# Designing a minibinder for a Lactobacillaceae SAM-dependent methyltransferase

Target sequence: MNDNKLIKSNQRVKAHGEVFTPVEIVDFMVEQPEIDEELNSLTATFFEPAAGEGAFLTELLKRKMQVAMRQSKSKKQYDENVLLALMSLYGVELLQDNVEMLVMNMIITFKSIYEQTMASVFSEKPTNAVLQSAKTIIMANMVQGNTLTKLNDKGEALLFSECN

Starting binder: MFPLEIDPELLARYAELEARVLAEYKKQPPGAPFSPELEAVLDESSEVYQEVQRQWDAIIEAARARR

A model of the two together, with the target as the first chain:
């Protein structure tokens, strides 16, 4: 019996079910210099071709929103910078049910961090238009599709600026 | 030093909220504004998420300190 494999699988199941970043994903990110560079860049585009329910993308979002906070001296700057950060993230997921969960997990993550930072760092109320824009951006950037064929289930092309 | 684990009751609550979020999202007509019911469950989910994430960050920090 492989006890190490069993224990690790149980921890991942609990963490993955609620869009939590497993230790393995965090370790992967720190081992990849190109991803670390993208994590510290507000606008560098990241495309996730097998997004699942969004464990990796929500961690990217969290870290990019921290960059946005550090680069912002005001509510107005933070509003602009968090939307730029969000616009940089793209995901493709084959299974429609997983895409729906991906979208919701990204919205929950964005809303939670945005509202907490606005209150705790800027002592301001959130801007409702930013929250509505975030929903629109996420629903546009997180799409159902097959990365190998570059088509969705309706046979429509997946149109991303970096997809070639 | 052992890594912390997320409170199982908190995880169960968040999992229940995720199921409710998904159920409400599936009711949304394409392009329509989110219903008051969906907005309410998203509000609750984002509050619970803050505590789940705080506990998860502690686990990650403990794992990094072990290296």
């Amino acid at each position: 019996m492989n006890d190490n494999k069993l224990i690790k699988s149980n921890q991942r199941v609990k963490a993955h079910g609620e869009v939590f970043t497993p230790v393995e994903i965090v370790d992967f990110m720190v081992e990849q210099p190109e991803i670390d560079e993208e994590l510290n860049s507000l606008t560098a585009t990241f495309f996730e071709p097998a997004a699942g329910e969004g464990a990796f993308l929500t961690e990217l979002l969290k870290r990019k929103m921290q960059v946005a906070m550090r680069q912002s001296k005001s509510k107005k700057q933070y509003d602009e910078n968090v939307l730029l950060a969000l616009m940089s993230l793209y995901g493709v997921e084959l299974l429609q049910d997983n895409v729906e969960m991906l979208v919701m997990n990204m919205i929950i993550t964005f809303k939670s961090i945005y509202e907490q930072t606005m209150a705790s760092v800027f002592s301001e109320k959130p801007t409702n238009a930013v929250l509505q824009s975030a929903k629109t951006i996420i629903m546009a950037n997180m799409v159902q599709g097959n990365t190998l064929t570059k088509l969705n289930d309706k046979g429509e092309a997946l149109l991303f600026s970096e997809c070639n | 030093m052992f890594p912390l684990e997320i409170d199982p009751e908190l995880l169960a609550r968040y999992a229940e909220l995720e199921a409710r979020v998904l159920a409400e999202y599936k009711k949304q007509p394409p392009g329509a504004p989110f219903s008051p019911e969906l907005e309410a469950v998203l509000d609750e989910s984002s509050e619970v998420y803050q505590e789940v994430q705080r506990q998860w960050d502690a686990i990650i920090e403990a794992a990094r300190a072990r290296r």

All structures and outcomes here are model predictions, and none has been tested by experiment.

## The far end of helix 2 and the connecting loop

Trial 1. Which better describes the binder with R64I: stronger than the starting design, or weaker?

Result: Neither; predicted binding is about equal. R64, late in the binder's helix 2, only grazes target V26 and V30, and isoleucine makes no lasting contact. The pose shifts, bringing binder I60 against target P22 but costing binder Q50 its hydrogen bond to the backbone of target S112. The starting design remains the current lead.

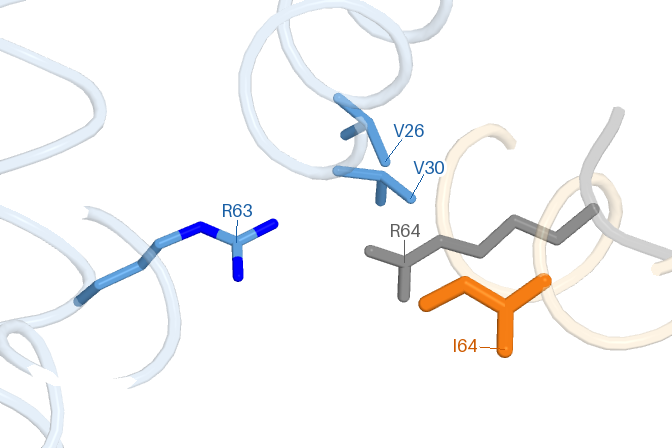
R64I near target V26, V30 and R63, with the old side chain gray, the new one orange and target residues blue. Throughout, dashed lines are the polar contacts of just the one model drawn; the text goes by what most predictions agree on, which may be fewer bonds.

Trial 2. Would you expect F34W, Q50K and W56S to help the binder engage the target?

Result: No, they are predicted to hinder it greatly. The variant cannot be placed reliably, so only the old contacts offer clues. Binder F34, in the loop, rests on target I107, K135 and M139, and Q50 on target S112 and Q116. W56 covers target F20, T21 and P22 and hydrogen-bonds to the T21 backbone. Serine could hardly fill that space, though any of the changes may contribute.

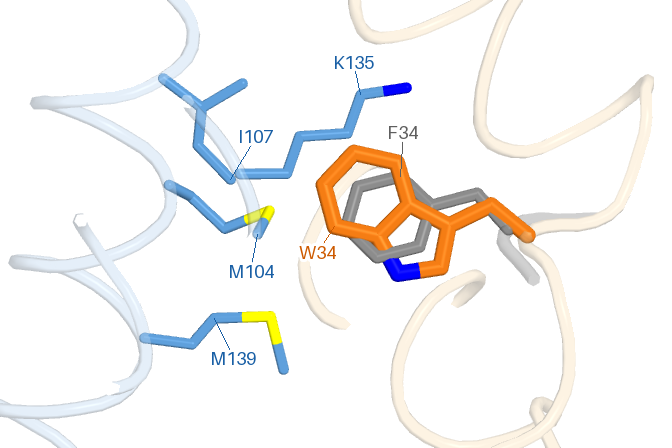
F34W overlaid on the earlier pose, near target I107, K135 and M139.

Trial 3. Is the F34Y variant a poorer binder than the current lead?

Result: Yes, it is predicted to be poorer. One added hydroxyl leaves the complex without a dependable pose. The greasy patch around target I107 and M139 may lack room or a hydrogen-bond partner for it.

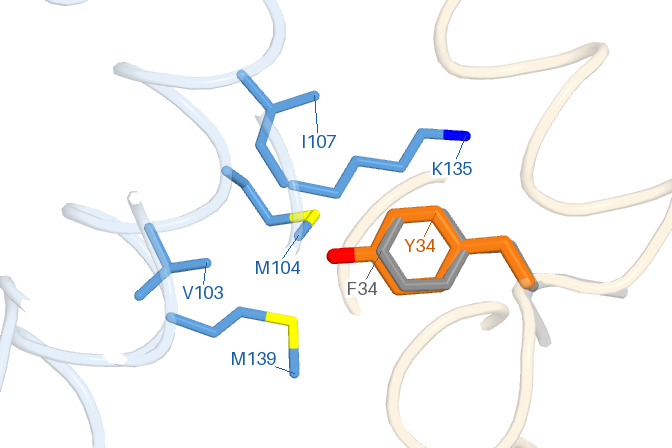
F34Y overlaid on the earlier pose, near target I107, K135 and M139.

## The faces of the two helices

Trial 4. Is the variant with Y25K, L42Q and W56V a stronger or weaker binder than the current lead?

Result: Much weaker, by prediction, and its placement is uncertain. In the current lead, helix 1's Y25 lies on target E100 and M104, and helix 2's L42 on target I107 and I108. Making both more polar while shrinking W56 probably strips away nonpolar contact in three places.

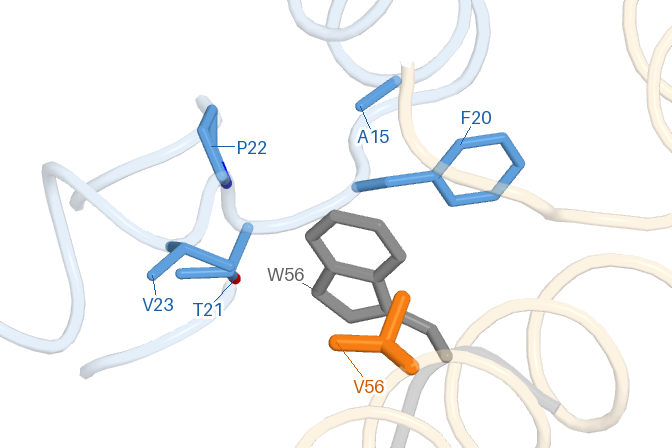
W56V overlaid on the earlier pose, near target F20, T21 and P22.

Trial 5. Should Y25I, Y49H and A63I be expected to affect binding?

Result: Yes, binding is predicted to worsen sharply, with no trustworthy pose. Binder Y49 spans target I108, T109 and S112 from the middle of helix 2, while A63 has no regular contact. Replacing both tyrosines with smaller side chains is a plausible cause, but their shares cannot be separated.

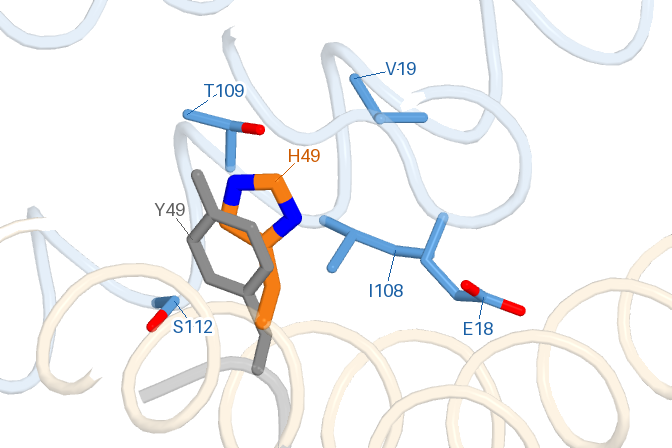
Y49H overlaid on the earlier pose, near target I108, T109 and S112.

Trial 6. Does the variant with L11M, Y49E and R64S outperform the current lead?

Result: No, it is predicted to fall far short, and no clear pose emerges. Binder L11 only brushes target F20, and R64 has already proved replaceable by isoleucine. Suspicion therefore falls on Y49E, which would put a charge beside nonpolar target I108.

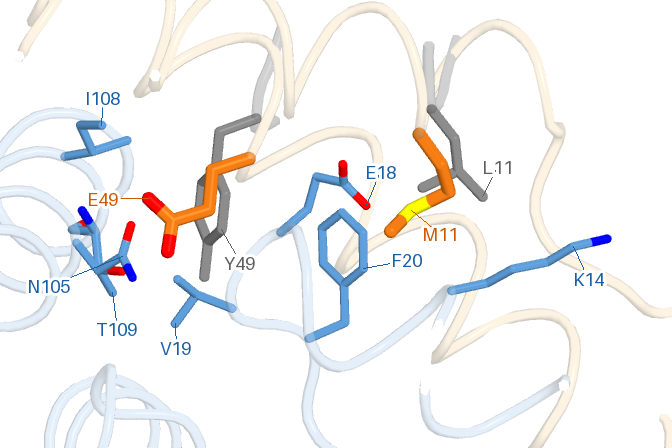
Y49E and L11M overlaid on the earlier pose, near target F20, I108 and T109.

Trial 7. Which better describes the variant with F34Q and Y49E: stronger than the current lead, or weaker?

Result: Far weaker in the model, again without a reliable pose. Both binder rings give way to polar side chains, which probably suit target I107, I108 and M139 poorly. Y49E recurs here but is still not tested alone.

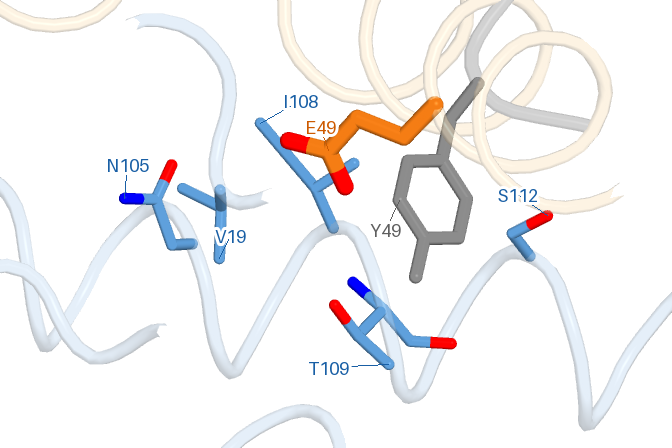
Y49E overlaid on the earlier pose, near target I108, T109 and S112.

Trial 8. Would you expect L42H and S46D to help engagement?

Result: No, they are expected to hinder it, and the pose is uncertain. Histidine is more polar than the leucine that meets target I107 and I108. Binder S46 sits against target K111 and S112, with a backbone hydrogen bond to the latter, and a larger, charged aspartate may fit badly there. The starting design is still the current lead.

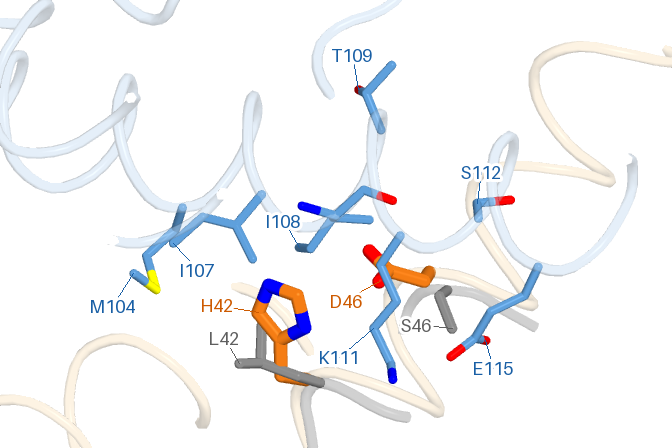
L42H and S46D overlaid on the earlier pose, near target I107, I108, K111 and S112.

## Around target N105 and I113

Trial 9. Is the variant with V21S and Q53M a poorer binder than the current lead?

Result: No, it is predicted to be better, and it becomes the current lead. On helix 2, Q53 barely reaches target K62, whereas methionine packs against target I113. On helix 1, serine loosens V21's contact with target M104, while binder L11 and Y14 pick up target V19. The new nonpolar contacts may outweigh that loss.

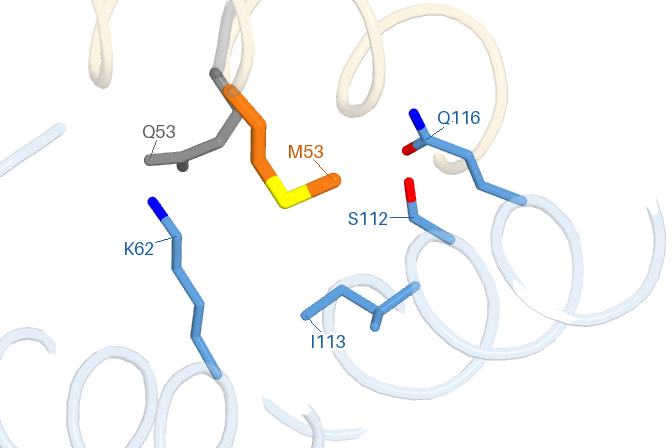
Q53M near target K62, S112, I113 and Q116.

Trial 10. Do E18Q, S45Q and I60R make a stronger or weaker binder?

Result: Stronger, by prediction, and all three are carried forward. Binder Q18 keeps its contact with target M101, sheds a negative charge and adds a hydrogen bond to target N105. Q45 touches target I108, as serine did. R60 stays on target V23 and forms a salt bridge with target E59, although positive target K62 and R63 are close.

The pose shifts: binder L42 gains target M104 and S46 gains a hydrogen bond to target S112, while the V19 contacts and F34's contact with target M139 disappear. No single change can be credited.

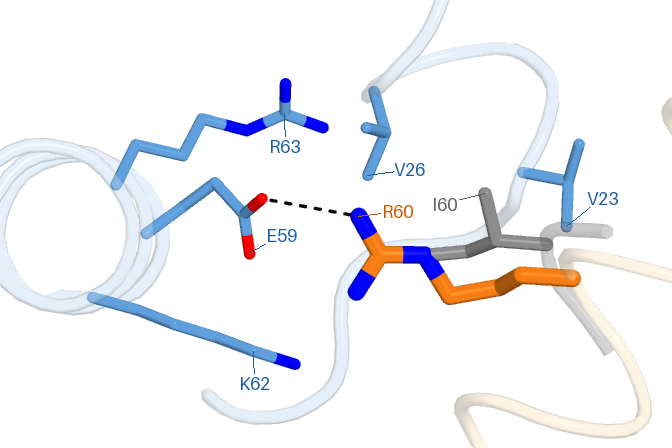
I60R near target V23, E59, K62 and R63.

## Along the target helix from D97 to K111

Trial 11. Should K26L, L42F and A63G be expected to affect binding?

Result: Yes, predicted binding drops steeply, with no convincing pose. Binder K26, on helix 1, forms salt bridges with target D97 and E100, which leucine cannot do. Phenylalanine may crowd the space by target M104 and K111. Glycine removes the methyl group now touching target V23 and may loosen helix 2.

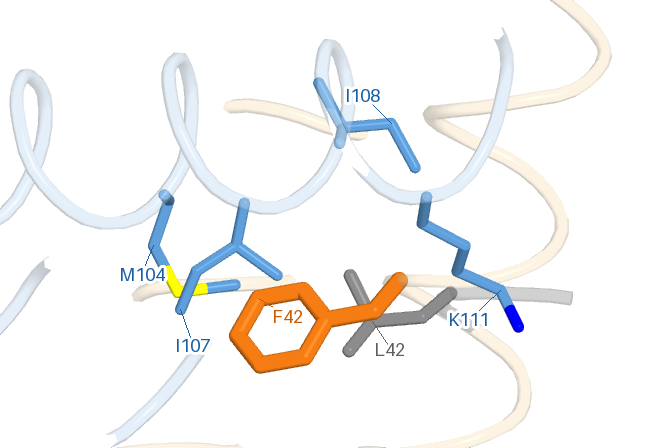
L42F overlaid on the earlier pose, near target M104, I107, I108 and K111.

Trial 12. Does the variant with Y14F, L42I and R60K outperform the current lead?

Result: No, it is predicted to do far worse, conservative as the changes look. Binder I42 adds target I107 and I108 to leucine's contacts. However, F14 loses target F20, and K60 loses both target V23 and the E59 salt bridge. In the shifted pose, binder V52 also leaves F20. Extra packing at one site apparently cannot offset losses elsewhere.

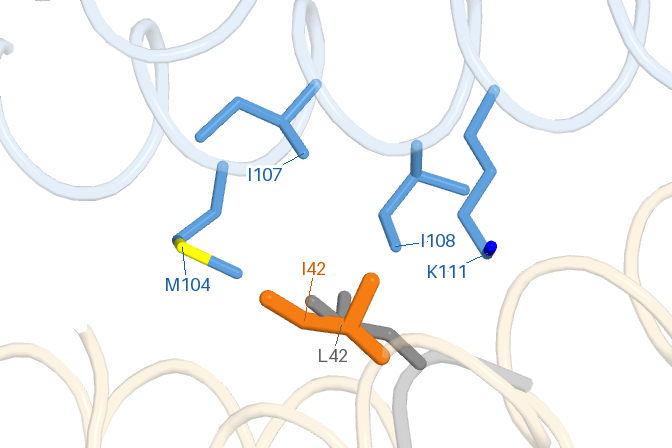
L42I near target M104, I107, I108 and K111.

Trial 13. Which better describes the variant with K26R, F34W and A63V: stronger than the current lead, or weaker?

Result: Much weaker, according to the model. Yet binder R26 keeps both salt bridges, W34 still meets target I107 and K135, and V63 still meets target V23. Binder W56 and I59 even gain contact with V23. The contacts do not explain this outcome.

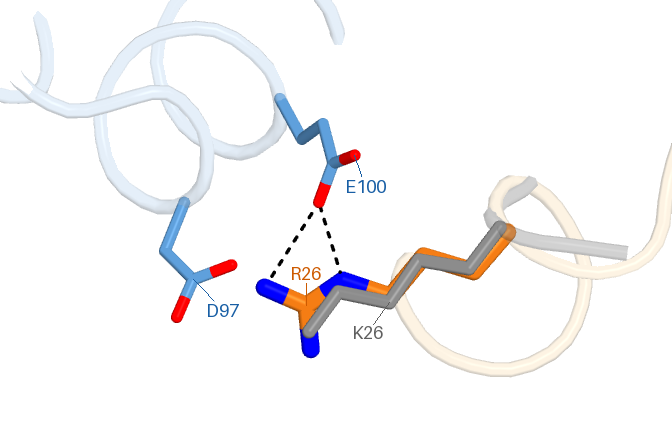
K26R beside target D97 and E100.

## The N-terminal loop and helix 2

Trial 14. Would you expect I6P to help the binder engage the target?

Result: Yes, it is predicted to help, and it joins the current lead. Neither side chain has a steady target contact. Elsewhere, binder Q50 gains packing on target S112 and Q116, while S46, M53 and W56 each lose an interaction. These exchanges offer no clear explanation; proline may act by stiffening the binder's N-terminal loop.

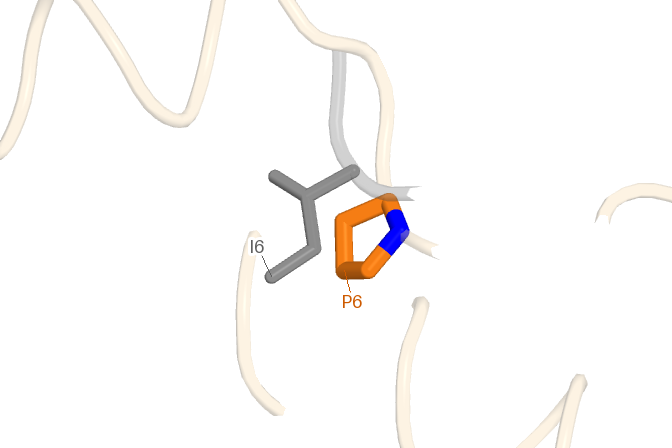
I6P, with no target residue close enough to draw.

Trial 15. Is the variant with L42M, Q50M and R60I a poorer binder than the current lead?

Result: No, it is predicted to be better, and it becomes the current lead. Flexible M42 adds target I108 to leucine's contacts with M104 and K111. M50 gives up the hydrogen bond to the target S112 backbone but keeps packing on S112 and Q116. R60 by now only skims target V23 and V26, whereas the restored isoleucine packs on both and on P22. Binder Y49 also regains target I108. Fuller nonpolar packing is a likely reason, though the changes are not tested separately.

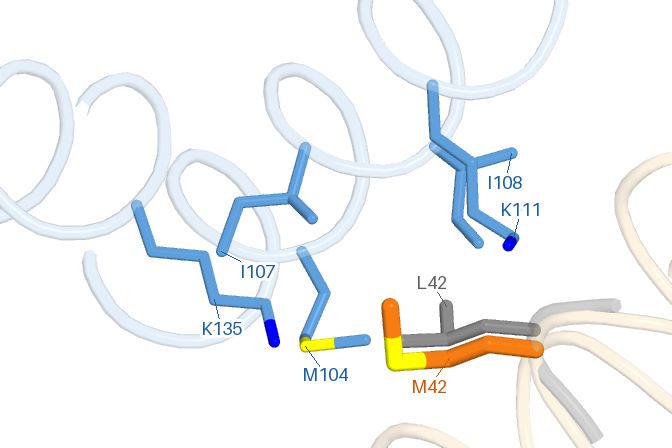
L42M near target M104, I108 and K111.

Trial 16. Do E39D, Y49M and I59T make a stronger or weaker binder?

Result: Far weaker, by prediction. Binder D39 retains the salt bridge with target K135. M49 keeps target I108 and S112 but trades T109 for V19. T59 loses isoleucine's light touch on target V23, and binder W56 comes away from target P22 and V23. Poorer seating of helix 2 may be responsible, and the changes are dropped.

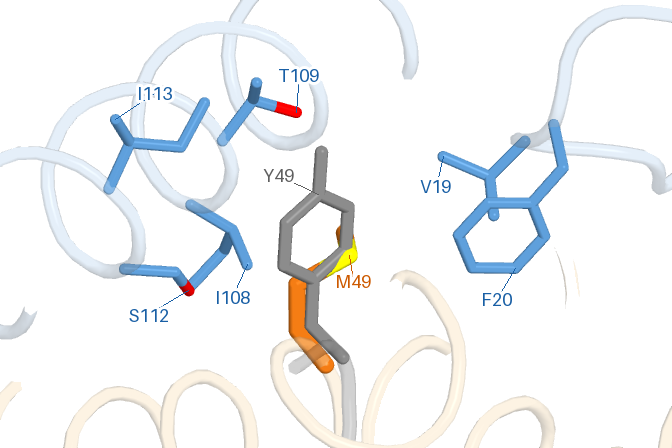
Y49M near target V19, I108, T109 and S112.

## What this target wants from a binder

The best design comes from trial 15 and is predicted to bind far better than the start. It carries I6P, E18Q, V21S, L42M, S45Q, Q50M and Q53M.

Final binder: MFPLEPDPELLARYAELQARSLAEYKKQPPGAPFSPELEAVMDEQSEVYMEVMRQWDAIIEAARARR

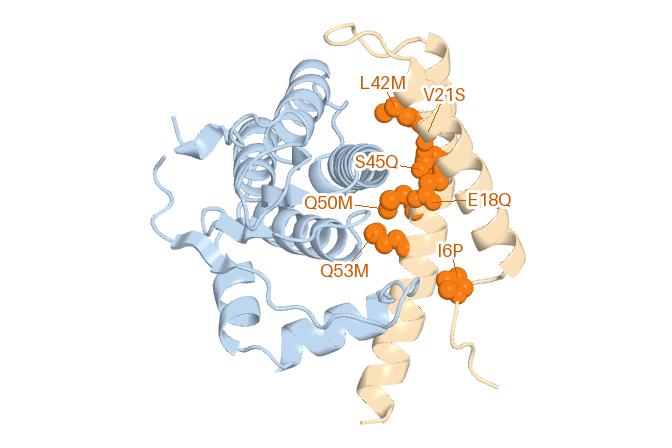
The final complex, with the target pale blue, the binder pale orange and side chains that differ from the start as orange spheres.

The predictions favor keeping the binder's aromatic core: Y25 on target M104, F34 on I107 and M139, Y49 on I108, T109 and S112, and W56 on T21, P22 and V23. Every variant altering one of these is predicted to be worse, although only F34Y is tested alone.

Around that core, they favor methionine at binder positions 42, 50 and 53, isoleucine at 60 and proline in the loop at 6. Polar groups suit sites with partners: binder Q18 with target N105, and S46 with target S112. Salt bridges join binder K26 to target D97 and E100, and binder E39, D43, D57 and R67 to target K135, K111, K62 and D27, respectively.

The predictions argue against a hydroxyl on the ring at binder position 34. More tentatively, since these changes come in combinations, they disfavor polar side chains at 42, charge at 46 or 49, smaller residues at 56, and removing the positive charge at 26.